# Substitutions in a nanobody directed at the toxin RelE

The target is the addiction module toxin RelE from Gammaproteobacteria.

Target sequence: MANITQILQTPTFKKAVKKLHKNQKTDLDNAIKELMKEPLLGEQKKGDLSFLRVHKFKMVKQLTLLGYSYEDGTVTLELMALGSHENFYRDVKNIF

Starting nanobody, numbered sequentially along the chain: EVQLVESGGGVVQPGGSLRLSCAASGFTFSNYFMYWYRQAAGIERELIASIGIIGGTYYVDSVKGRFTISRDNSENTMYLQMNSLRAEDTGLYYCAKNRNGALPGGGPPPPSDLVWGQGTLVTVSS

Backbone model:
């Protein structure tokens, strides 16, 4: 059972969160709660994005990608990016 | 040592307002979902509101629209703004966090899984 005790947020993630409305923040917090319980849930990406796991969820009925990093057996989950399917990977590659 | 210290309780007439604070120390406040519970005399503590790490909120129906939970991570403080207070809101108000780092599953956490403050008393009487 995972025991996440530390959540880090990148500046990119924080900027995306500032744009969210109240009900979007609730859906995002619920998605984060899922990852804290099951941090390996997101699909680990490959190649130059191998640091990244991506969890898909609905944020006010909109499919949304949550990019994060997590090393199995550790207590830290780093929230890195949030976005729609269309722009997410382009934005992540440009930033990280 | 984890500490949660509530303040802001008092005596107020029906229809009045109070703002409660929960000052937190001994843990990384910004990484935790935080909770307000209340306890009337002779009753189990009940969850009334929660706030997530992103600021997502939850309220039980009996307080929705009247109470507003918020947090200020730079001050390690959670707040509960209580408006339109009623006699049934009288009780001891506690802030809480999960005792362990992991969050429980869906629904309100059981009280045994939480770390509690000492509580602040709210009395609503005419």
């Amino acid at each position: 059972m995972a025991n996440i005790t530390q959540i880090l947020q990148t500046p990119t993630f924080k900027k995306a969160v500032k744009k969210l409305h109240k009900n979007q923040k609730t859906d995002l917090d619920n998605a984060i709660k899922e990852l804290m319980k099951e941090p390996l849930l997101g699909e680990q990406k490959k190649g130059d994005l191998s640091f990244l796991r991506v969890h898909k969820f609905k944020m006010v009925k909109q499919l949304t990608l949550l990019g994060y990093s997590y090393e199995d057996g550790t207590v830290t989950l780093e929230l890195m990016a949030l976005g729609s399917h269309e722009n997410f990977y382009r934005d992540v590659k440009n930033i990280f | 040592e984890v500490q949660l210290v509530e303040s802001g309780g008092g005596v107020v007439q029906p229809g009045g307002s109070l703002r409660l604070s929960c000052a937190a120390s001994g843990f990384t406040f910004s990484n935790y979902f935080m909770y307000w519970y209340r306890q009337a005399a002779g009753i189990e503590r009940e969850l009334i509101a929660s706030i997530g790490i992103i600021g997502g909120t939850y309220y039980v129906d009996s307080v929705k629209g009247r109470f507003t939970i918020s947090r200020d991570n730079s001050e390690n403080t959670m707040y509960l703004q209580m408006n339109s207070l009623r006699a049934e809101d009288t009780g001891l108000y506690y802030c809480a966090k999960n005792r362990n780092g992991a969050l429980p599953g869906g629904g309100p956490p059981p009280p045994s899984d939480l770390v509690w403050g000492q509580g602040t008393l709210v009395t609503v009487s005419s």

All structures and binding outcomes described here are computational predictions, and none has been measured.

## Design 1: p.Ile54Tyr and p.Gly56Tyr

Combining p.Ile54Tyr and p.Gly56Tyr in CDR2 makes predicted binding much weaker than in the starting nanobody, which remains the reference (the best design so far). Binder Ile54 lies against the target's helical residues Phe13, Val17, Lys25, Leu28, Asp29 and Ile32, and the backbone at both substituted positions hydrogen-bonds to Asp29. With two tyrosines, no reliable binding mode emerges. The rings may crowd this closely fitted loop, but the pair does not separate their effects.

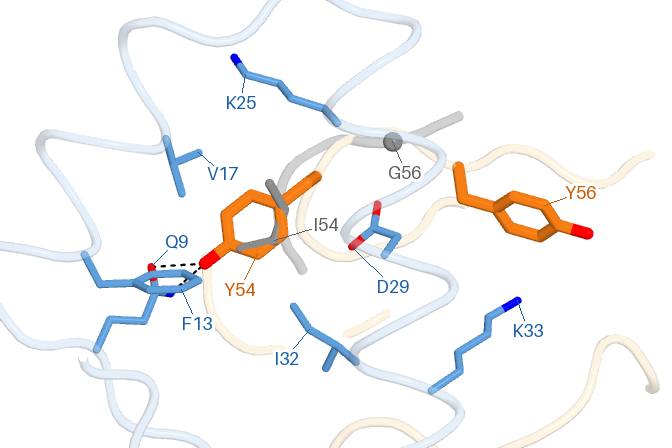
The p.Ile54Tyr and p.Gly56Tyr sites, with old side chains in gray, new ones in orange, and target residues including Phe13, Val17 and Asp29 in blue. In every panel, a dashed line is a polar contact in that particular model; the discussion ignores those that don't recur across predictions.

## Design 2: p.Ile54Tyr

On its own, p.Ile54Tyr is expected to reduce affinity and is not kept. Tyrosine retains the isoleucine's contacts, reaches target Leu79 and hydrogen-bonds to target Gln9, while binder Asn31 loses contact with target Gln6. Extra contacts need not mean a better fit: a large ring with a polar tip may suit this mostly hydrophobic patch poorly. The milder loss suggests that Tyr56 added to the damage in Design 1.

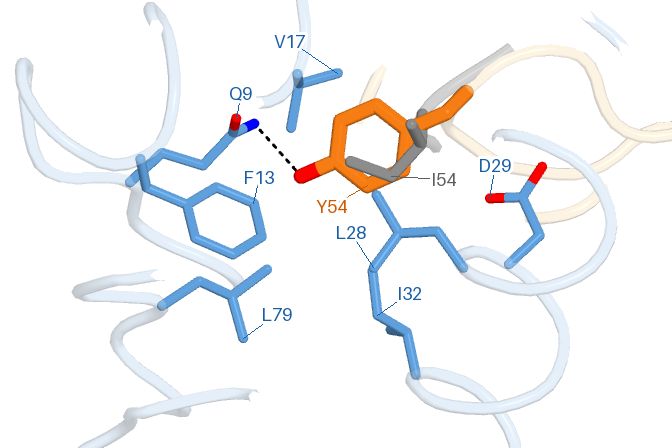
The p.Ile54Tyr substitution among target residues including Gln9, Phe13, Asp29 and Leu79.

## Design 3: p.Gly101Leu

The modelled interface improves with p.Gly101Leu in CDR3, and this design becomes the reference. Glycine offers only a backbone hydrogen bond to target Asn3. Leucine instead rests against target Ile4, Thr5 and Ile7, where the N-terminal loop runs into a strand. Burying nonpolar surface there probably outweighs the loss of that bond and of binder Asn31's contact with target Gln6.

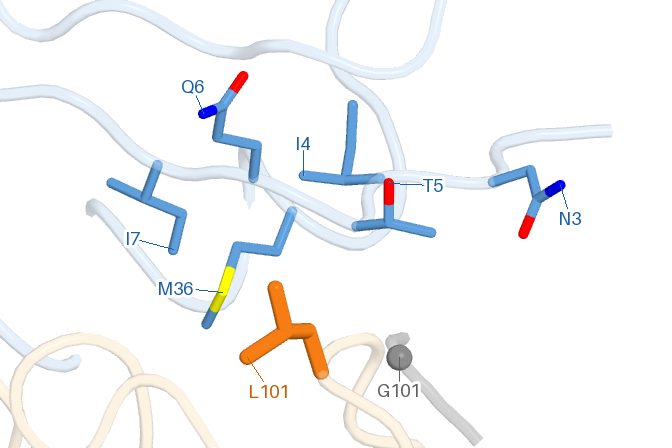
The p.Gly101Leu substitution with target Asn3 through Ile7 and Met36.

## Design 4: p.Ile53Arg

In CDR2, p.Ile53Arg is predicted to impair binding severely and is discarded. Binder Ile53 contacts target Ile7 on the strand and Ile32 on a helix, while its backbone bonds to target Asp29. The arginine variant cannot be placed with confidence, plausibly because a long, charged side chain is costly to bury between two hydrophobic residues.

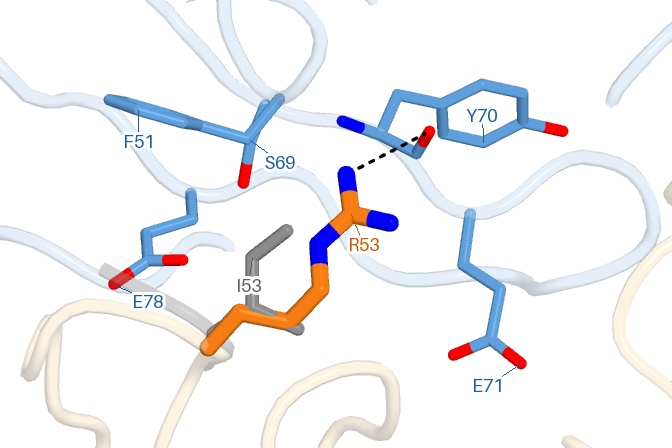
The p.Ile53Arg site with target Phe51, Tyr70, Glu71 and Glu78, the reference binder superimposed on the new pose.

## Design 5: p.Ile53Asn

With p.Ile53Asn, the nanobody is a far poorer predicted binder, so Ile53 stays. No dependable pose replaces the one in which isoleucine meets target Ile7 and Ile32. Because asparagine is neutral and close to isoleucine in size, charge and length cannot explain both results. The position appears to need a nonpolar side chain.

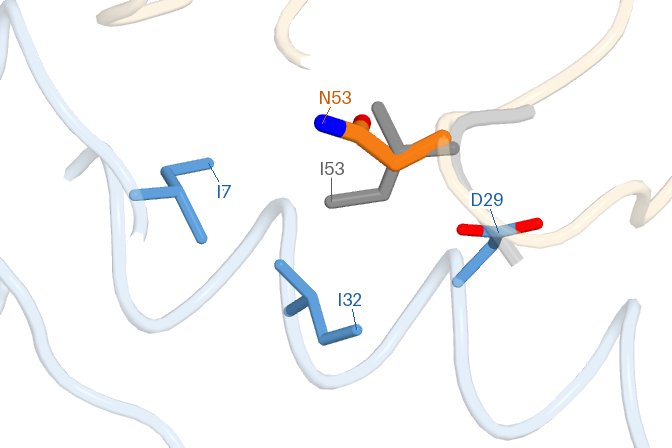
The p.Ile53Asn substitution with target Ile7, Asp29 and Ile32.

## Design 6: p.Asn98Asp

Predicted binding is essentially unchanged by p.Asn98Asp in CDR3, and the reference stands. Binder Asn98 has no consistent target partner, whereas aspartate forms a salt bridge with target Lys33. That lysine also gains a hydrogen bond from binder Tyr35 but loses its packing with binder Leu103. The polar gains may be offset by this loss and by the cost of stripping water from charged groups.

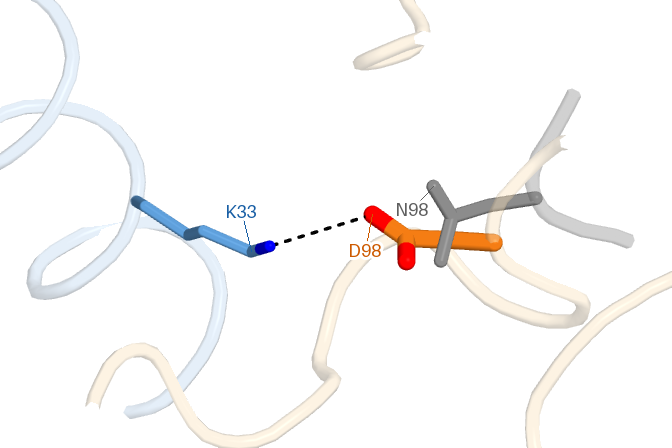
The p.Asn98Asp substitution with target Lys33.

## Design 7: p.Gly56Arg and p.Leu103Ile

Together, p.Gly56Arg in CDR2 and p.Leu103Ile in CDR3 are expected to reduce affinity greatly, and neither is retained. In the reference, the Gly56 backbone bonds to target Asp29, and Leu103 covers target Lys33 and Met36. The variant has no convincing bound arrangement. Arginine may disturb a turn that relies on glycine, and the branching of isoleucine may fit the helix less well; either could be responsible.

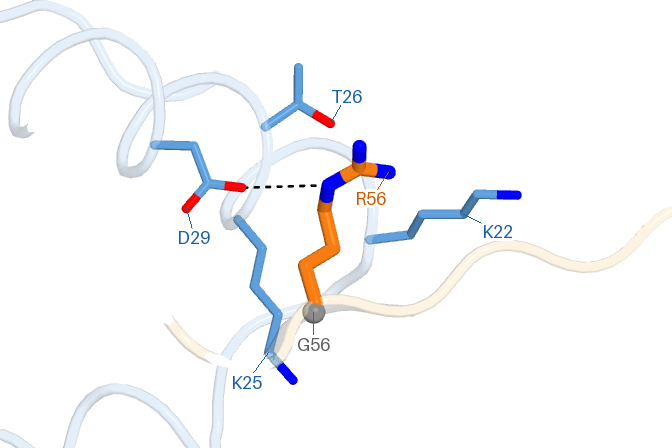
The p.Gly56Arg site with target Lys22, Lys25, Thr26 and Asp29, the reference binder overlaid on the new pose.

## Design 8: p.Ile54Leu and p.Pro104Ala

Pairing p.Ile54Leu in CDR2 with p.Pro104Ala in CDR3 gives a better predicted binder, which becomes the reference. Leu54 gives up target Lys25 but keeps Phe13, Val17, Leu28, Asp29 and Ile32, along with the backbone bond to Asp29. Ala104 grazes target Lys33 and Met36, where proline makes no lasting contact, and binder Leu103 loses Lys33. Leucine may fit the patch more comfortably, or removing proline may relax CDR3, but the contacts do not settle which matters.

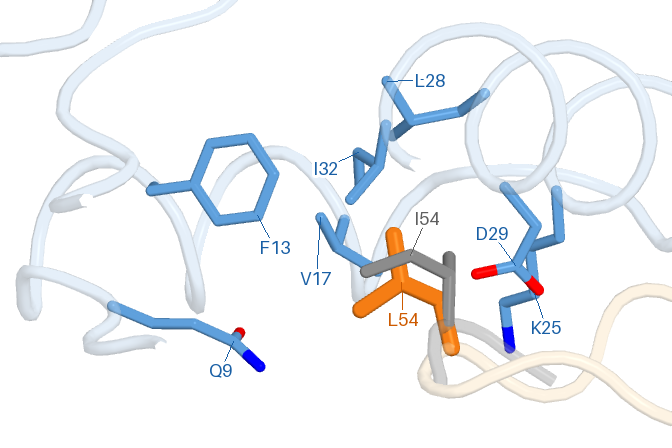
The p.Ile54Leu substitution among target residues including Phe13, Val17, Leu28 and Ile32.

## Design 9: p.Gly105Glu

The CDR3 substitution p.Gly105Glu is expected to enhance affinity and joins the reference. Glycine lightly touches target Lys33 and Lys37; glutamate only brushes Lys37. The gains lie elsewhere: binder Leu103 recovers target Lys33 and forms a backbone-to-backbone hydrogen bond with target Met36, and binder Asn31 bonds to the backbone of target Ile7. A negative charge near the lysines may help position the loop, even without a salt bridge.

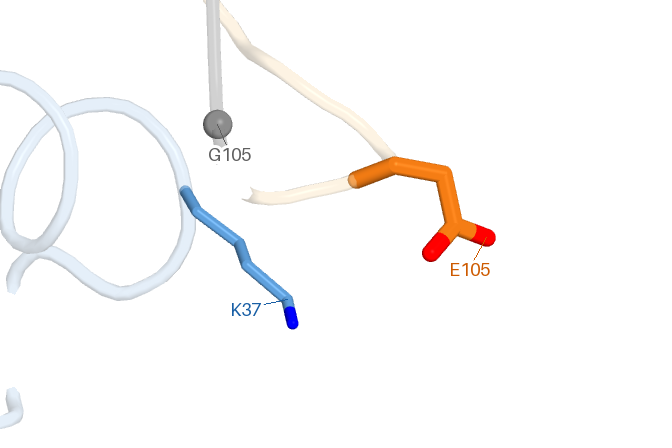
The p.Gly105Glu site with target Lys37, the previous binder superimposed on the new pose.

## Design 10: p.Thr57Ser and p.Leu101Val

The modelled interface deteriorates sharply with p.Thr57Ser in CDR2 and p.Leu101Val in CDR3, so both are dropped. Serine preserves threonine's backbone bond to target Thr26. Valine, however, contacts target Met36 in place of the Ile4 to Ile7 stretch covered by leucine. Binder Ala102 also loses target Ala2, and binder Leu103 loses its Lys33 contact and Met36 bond. Valine's shorter reach is the likelier cause, although it is not tested alone.

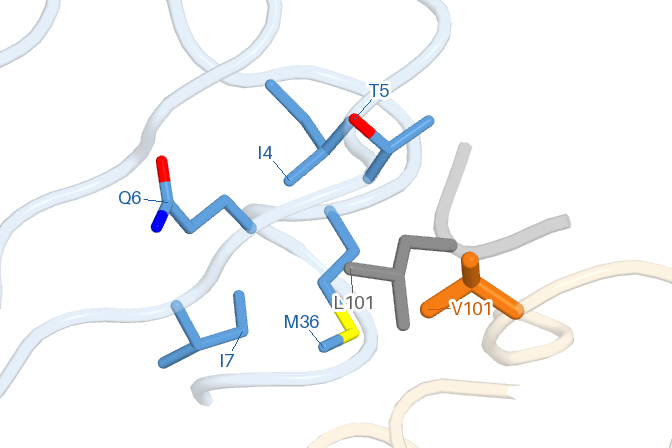
The p.Leu101Val substitution with target Ile4 through Ile7 and Met36.

## Design 11: p.Gly52Lys and p.Ile53Asn

Predicted binding is far weaker with p.Gly52Lys and p.Ile53Asn in CDR2, leaving the reference in place. There, Gly52 skims target Asp29 and Ile53 meets target Ile7 and Ile32. The variant docks differently: Lys52 bonds to the backbone of target Ile95 and leans on Phe96, while Asn53 makes only glancing contact with target Asp48, Phe51 and Phe96. Since p.Ile53Asn alone is very damaging, the lysine's contribution is unclear.

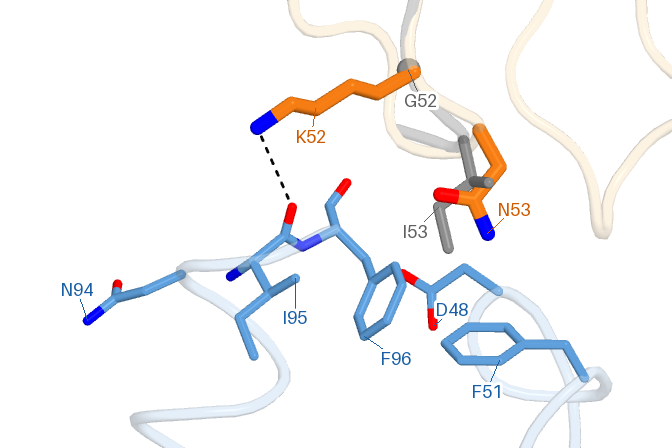
The p.Gly52Lys and p.Ile53Asn sites with target Asp48, Phe51, Ile95 and Phe96, the reference binder overlaid on the new pose.

## Design 12: p.Leu54Met and p.Leu101Ala

The combination of p.Leu54Met and p.Leu101Ala is predicted to impair binding greatly and is set aside. Methionine keeps leucine's contacts and adds target Gln9. Alanine gives up the packing along target Ile4 to Ile7, only grazing Asn3, Ile4 and Met36. Binder Ile53 shifts from target Ile32 to Met36, and binder Phe33 and Ala102 lose target Met36 and Ala2, respectively. As in Design 10, shortening residue 101 is a plausible cause, though methionine may contribute.

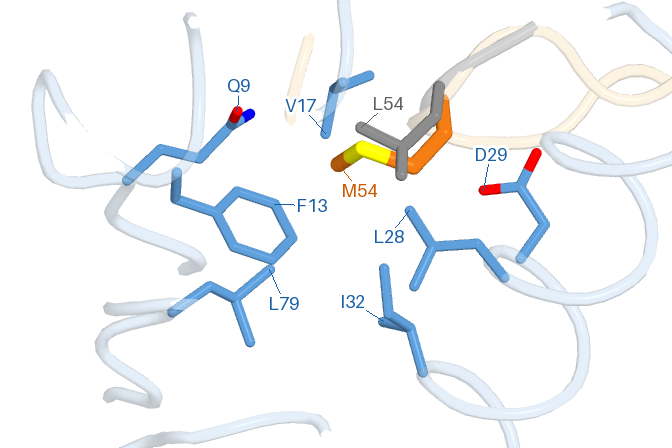
The p.Leu54Met substitution among target residues including Gln9, Phe13, Val17 and Ile32.

## Design 13: p.Leu103Tyr

Introducing p.Leu103Tyr in CDR3 yields a poorer predicted binder, and leucine is retained. Tyrosine still lies on target Lys33 and Met36 but lacks leucine's Lys37 contact and backbone bond to Met36. Binder Asn31 also loses its bond to target Ile7, and binder Ala102 parts from target Ala2. The rigid ring may keep the loop from settling against the helix.

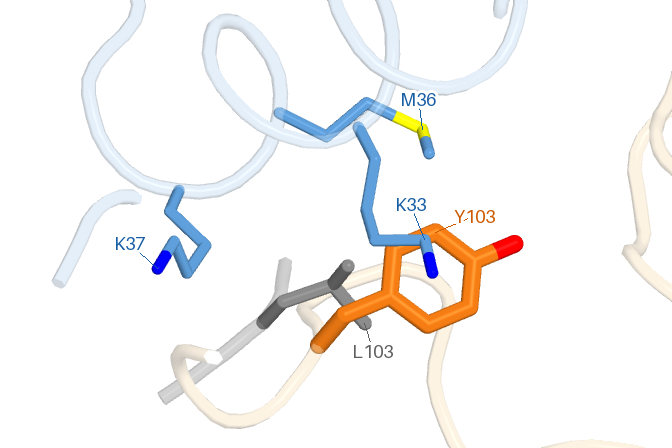
The p.Leu103Tyr substitution with target Lys33, Met36 and Lys37.

## Design 14: p.Ile53His

The substitution p.Ile53His is expected to reduce affinity drastically and is not adopted. Isoleucine's packing against target Ile7 and Ile32 gives way to an uncertain placement of the whole nanobody. Histidine is flat and polar, and its result joins those of arginine and asparagine in suggesting that this site needs a hydrophobic partner.

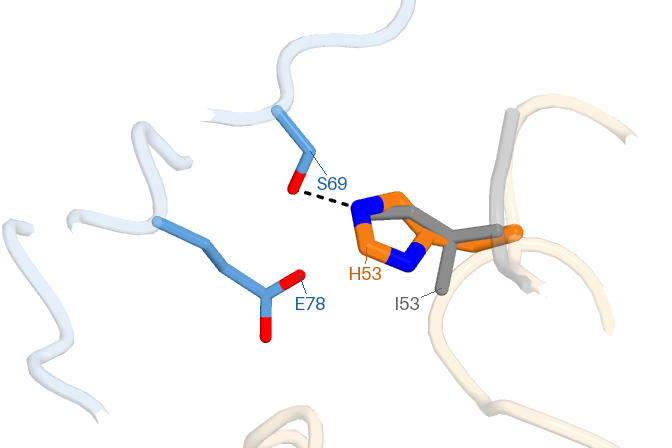
The p.Ile53His site with target Ser69 and Glu78, the reference binder superimposed on the new pose.

## Design 15: p.Leu103Glu

Predicted binding is weaker with p.Leu103Glu, so the reference is unchanged. Leucine spans target Lys33, Met36 and Lys37, whereas glutamate holds no persistent contact. Although lysines might seem to invite an acidic partner, their hydrocarbon stems and the methionine probably present a largely nonpolar surface at this position.

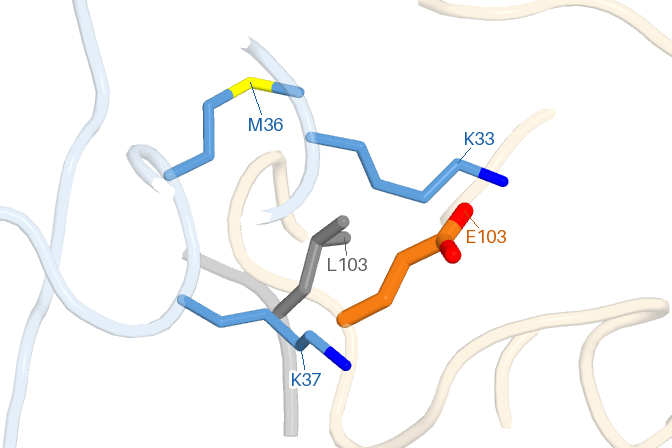
The p.Leu103Glu substitution with target Lys33, Met36 and Lys37.

## Design 16: p.Thr57Gln

The modelled interface neither improves nor deteriorates appreciably with p.Thr57Gln in CDR2, and Thr57 stays. Both residues hydrogen-bond to target Thr26 through their backbone. That bond does not involve the binder's side chain, which probably explains the tolerance.

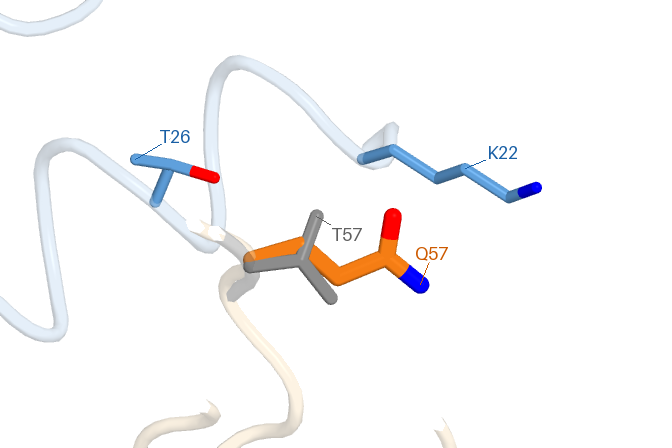
The p.Thr57Gln substitution with target Lys22 and Thr26.

## Design 17: p.Phe33Trp and p.Gly52Gln

A nanobody carrying p.Phe33Trp in CDR1 and p.Gly52Gln in CDR2 is a much poorer predicted binder and is not carried forward. In the reference, Phe33 lies along target Asp29, Lys33 and Met36, with Gly52 just reaching Asp29. No trustworthy pose is found for the variant. Both substitutions add bulk beside the same helix, so crowding is plausible, but it cannot be assigned to either one.

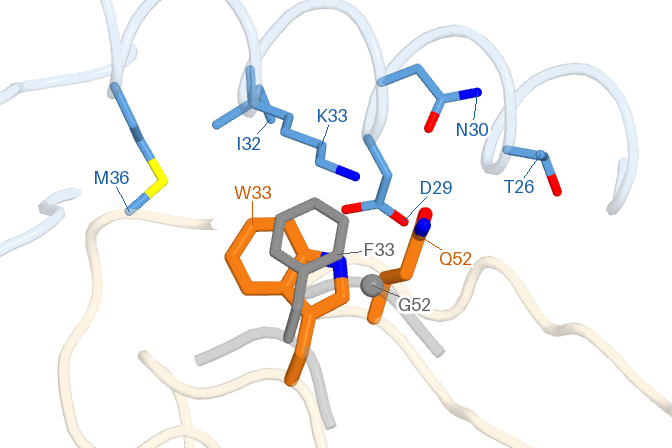
The p.Phe33Trp and p.Gly52Gln sites among target residues including Asp29, Lys33 and Met36.

## Design 18: p.Gly55Arg

In CDR2, p.Gly55Arg is predicted to impair binding severely, and glycine remains. The backbone bond to target Asp29 survives, yet binder Asn31 loses its bond to target Ile7, and binder Leu101 and Ala102 lose target Gln6 and Ala2, respectively. The local contacts do not explain so large an effect. Arginine may strain a turn suited to glycine and shift the other loops.

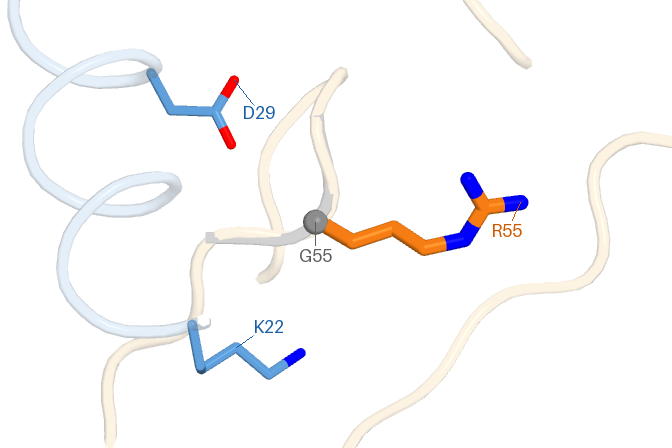
The p.Gly55Arg substitution with target Lys22 and Asp29.

## The resulting design and what RelE favors

Design 9 is the best overall, with much stronger predicted binding than the starting nanobody and a confidently modelled interface. It carries p.Ile54Leu, p.Gly101Leu, p.Pro104Ala and p.Gly105Glu.

Final sequence: EVQLVESGGGVVQPGGSLRLSCAASGFTFSNYFMYWYRQAAGIERELIASIGILGGTYYVDSVKGRFTISRDNSENTMYLQMNSLRAEDTGLYYCAKNRNLALAEGGPPPPSDLVWGQGTLVTVSS

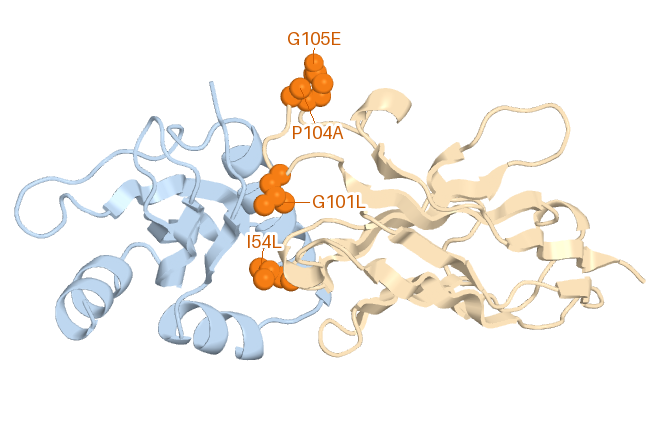
The whole final complex, with the target in pale blue, the binder in pale orange and side chains that differ from the start as orange spheres.

The predictions favor a compact CDR2 whose backbone, from residue 53 to 56, hydrogen-bonds to target Asp29. Aliphatic side chains anchor it: binder Ile53 against target Ile7 and Ile32, and binder Leu54 against target Phe13, Val17, Leu28 and Ile32. Polar replacements at 53 and tyrosine at 54 are disfavored. Glycine is preferred to arginine at 55 and is the safer choice at 52 and 56, although those two change only in paired designs. Position 57 tolerates glutamine.

In CDR3, the models favor leucine at 101, long enough to cover target Ile4 to Ile7, and leucine at 103 across target Lys33, Met36 and Lys37. From CDR1, Asn31 holds the target strand and Phe33 supports the helix contact. Negative charge is predicted to help at the peripheral position 105, to make little difference at 98 and to hurt at 103. The predictions also advise against tyrosine at 103 and, on the evidence of paired substitutions, against shortening residue 101.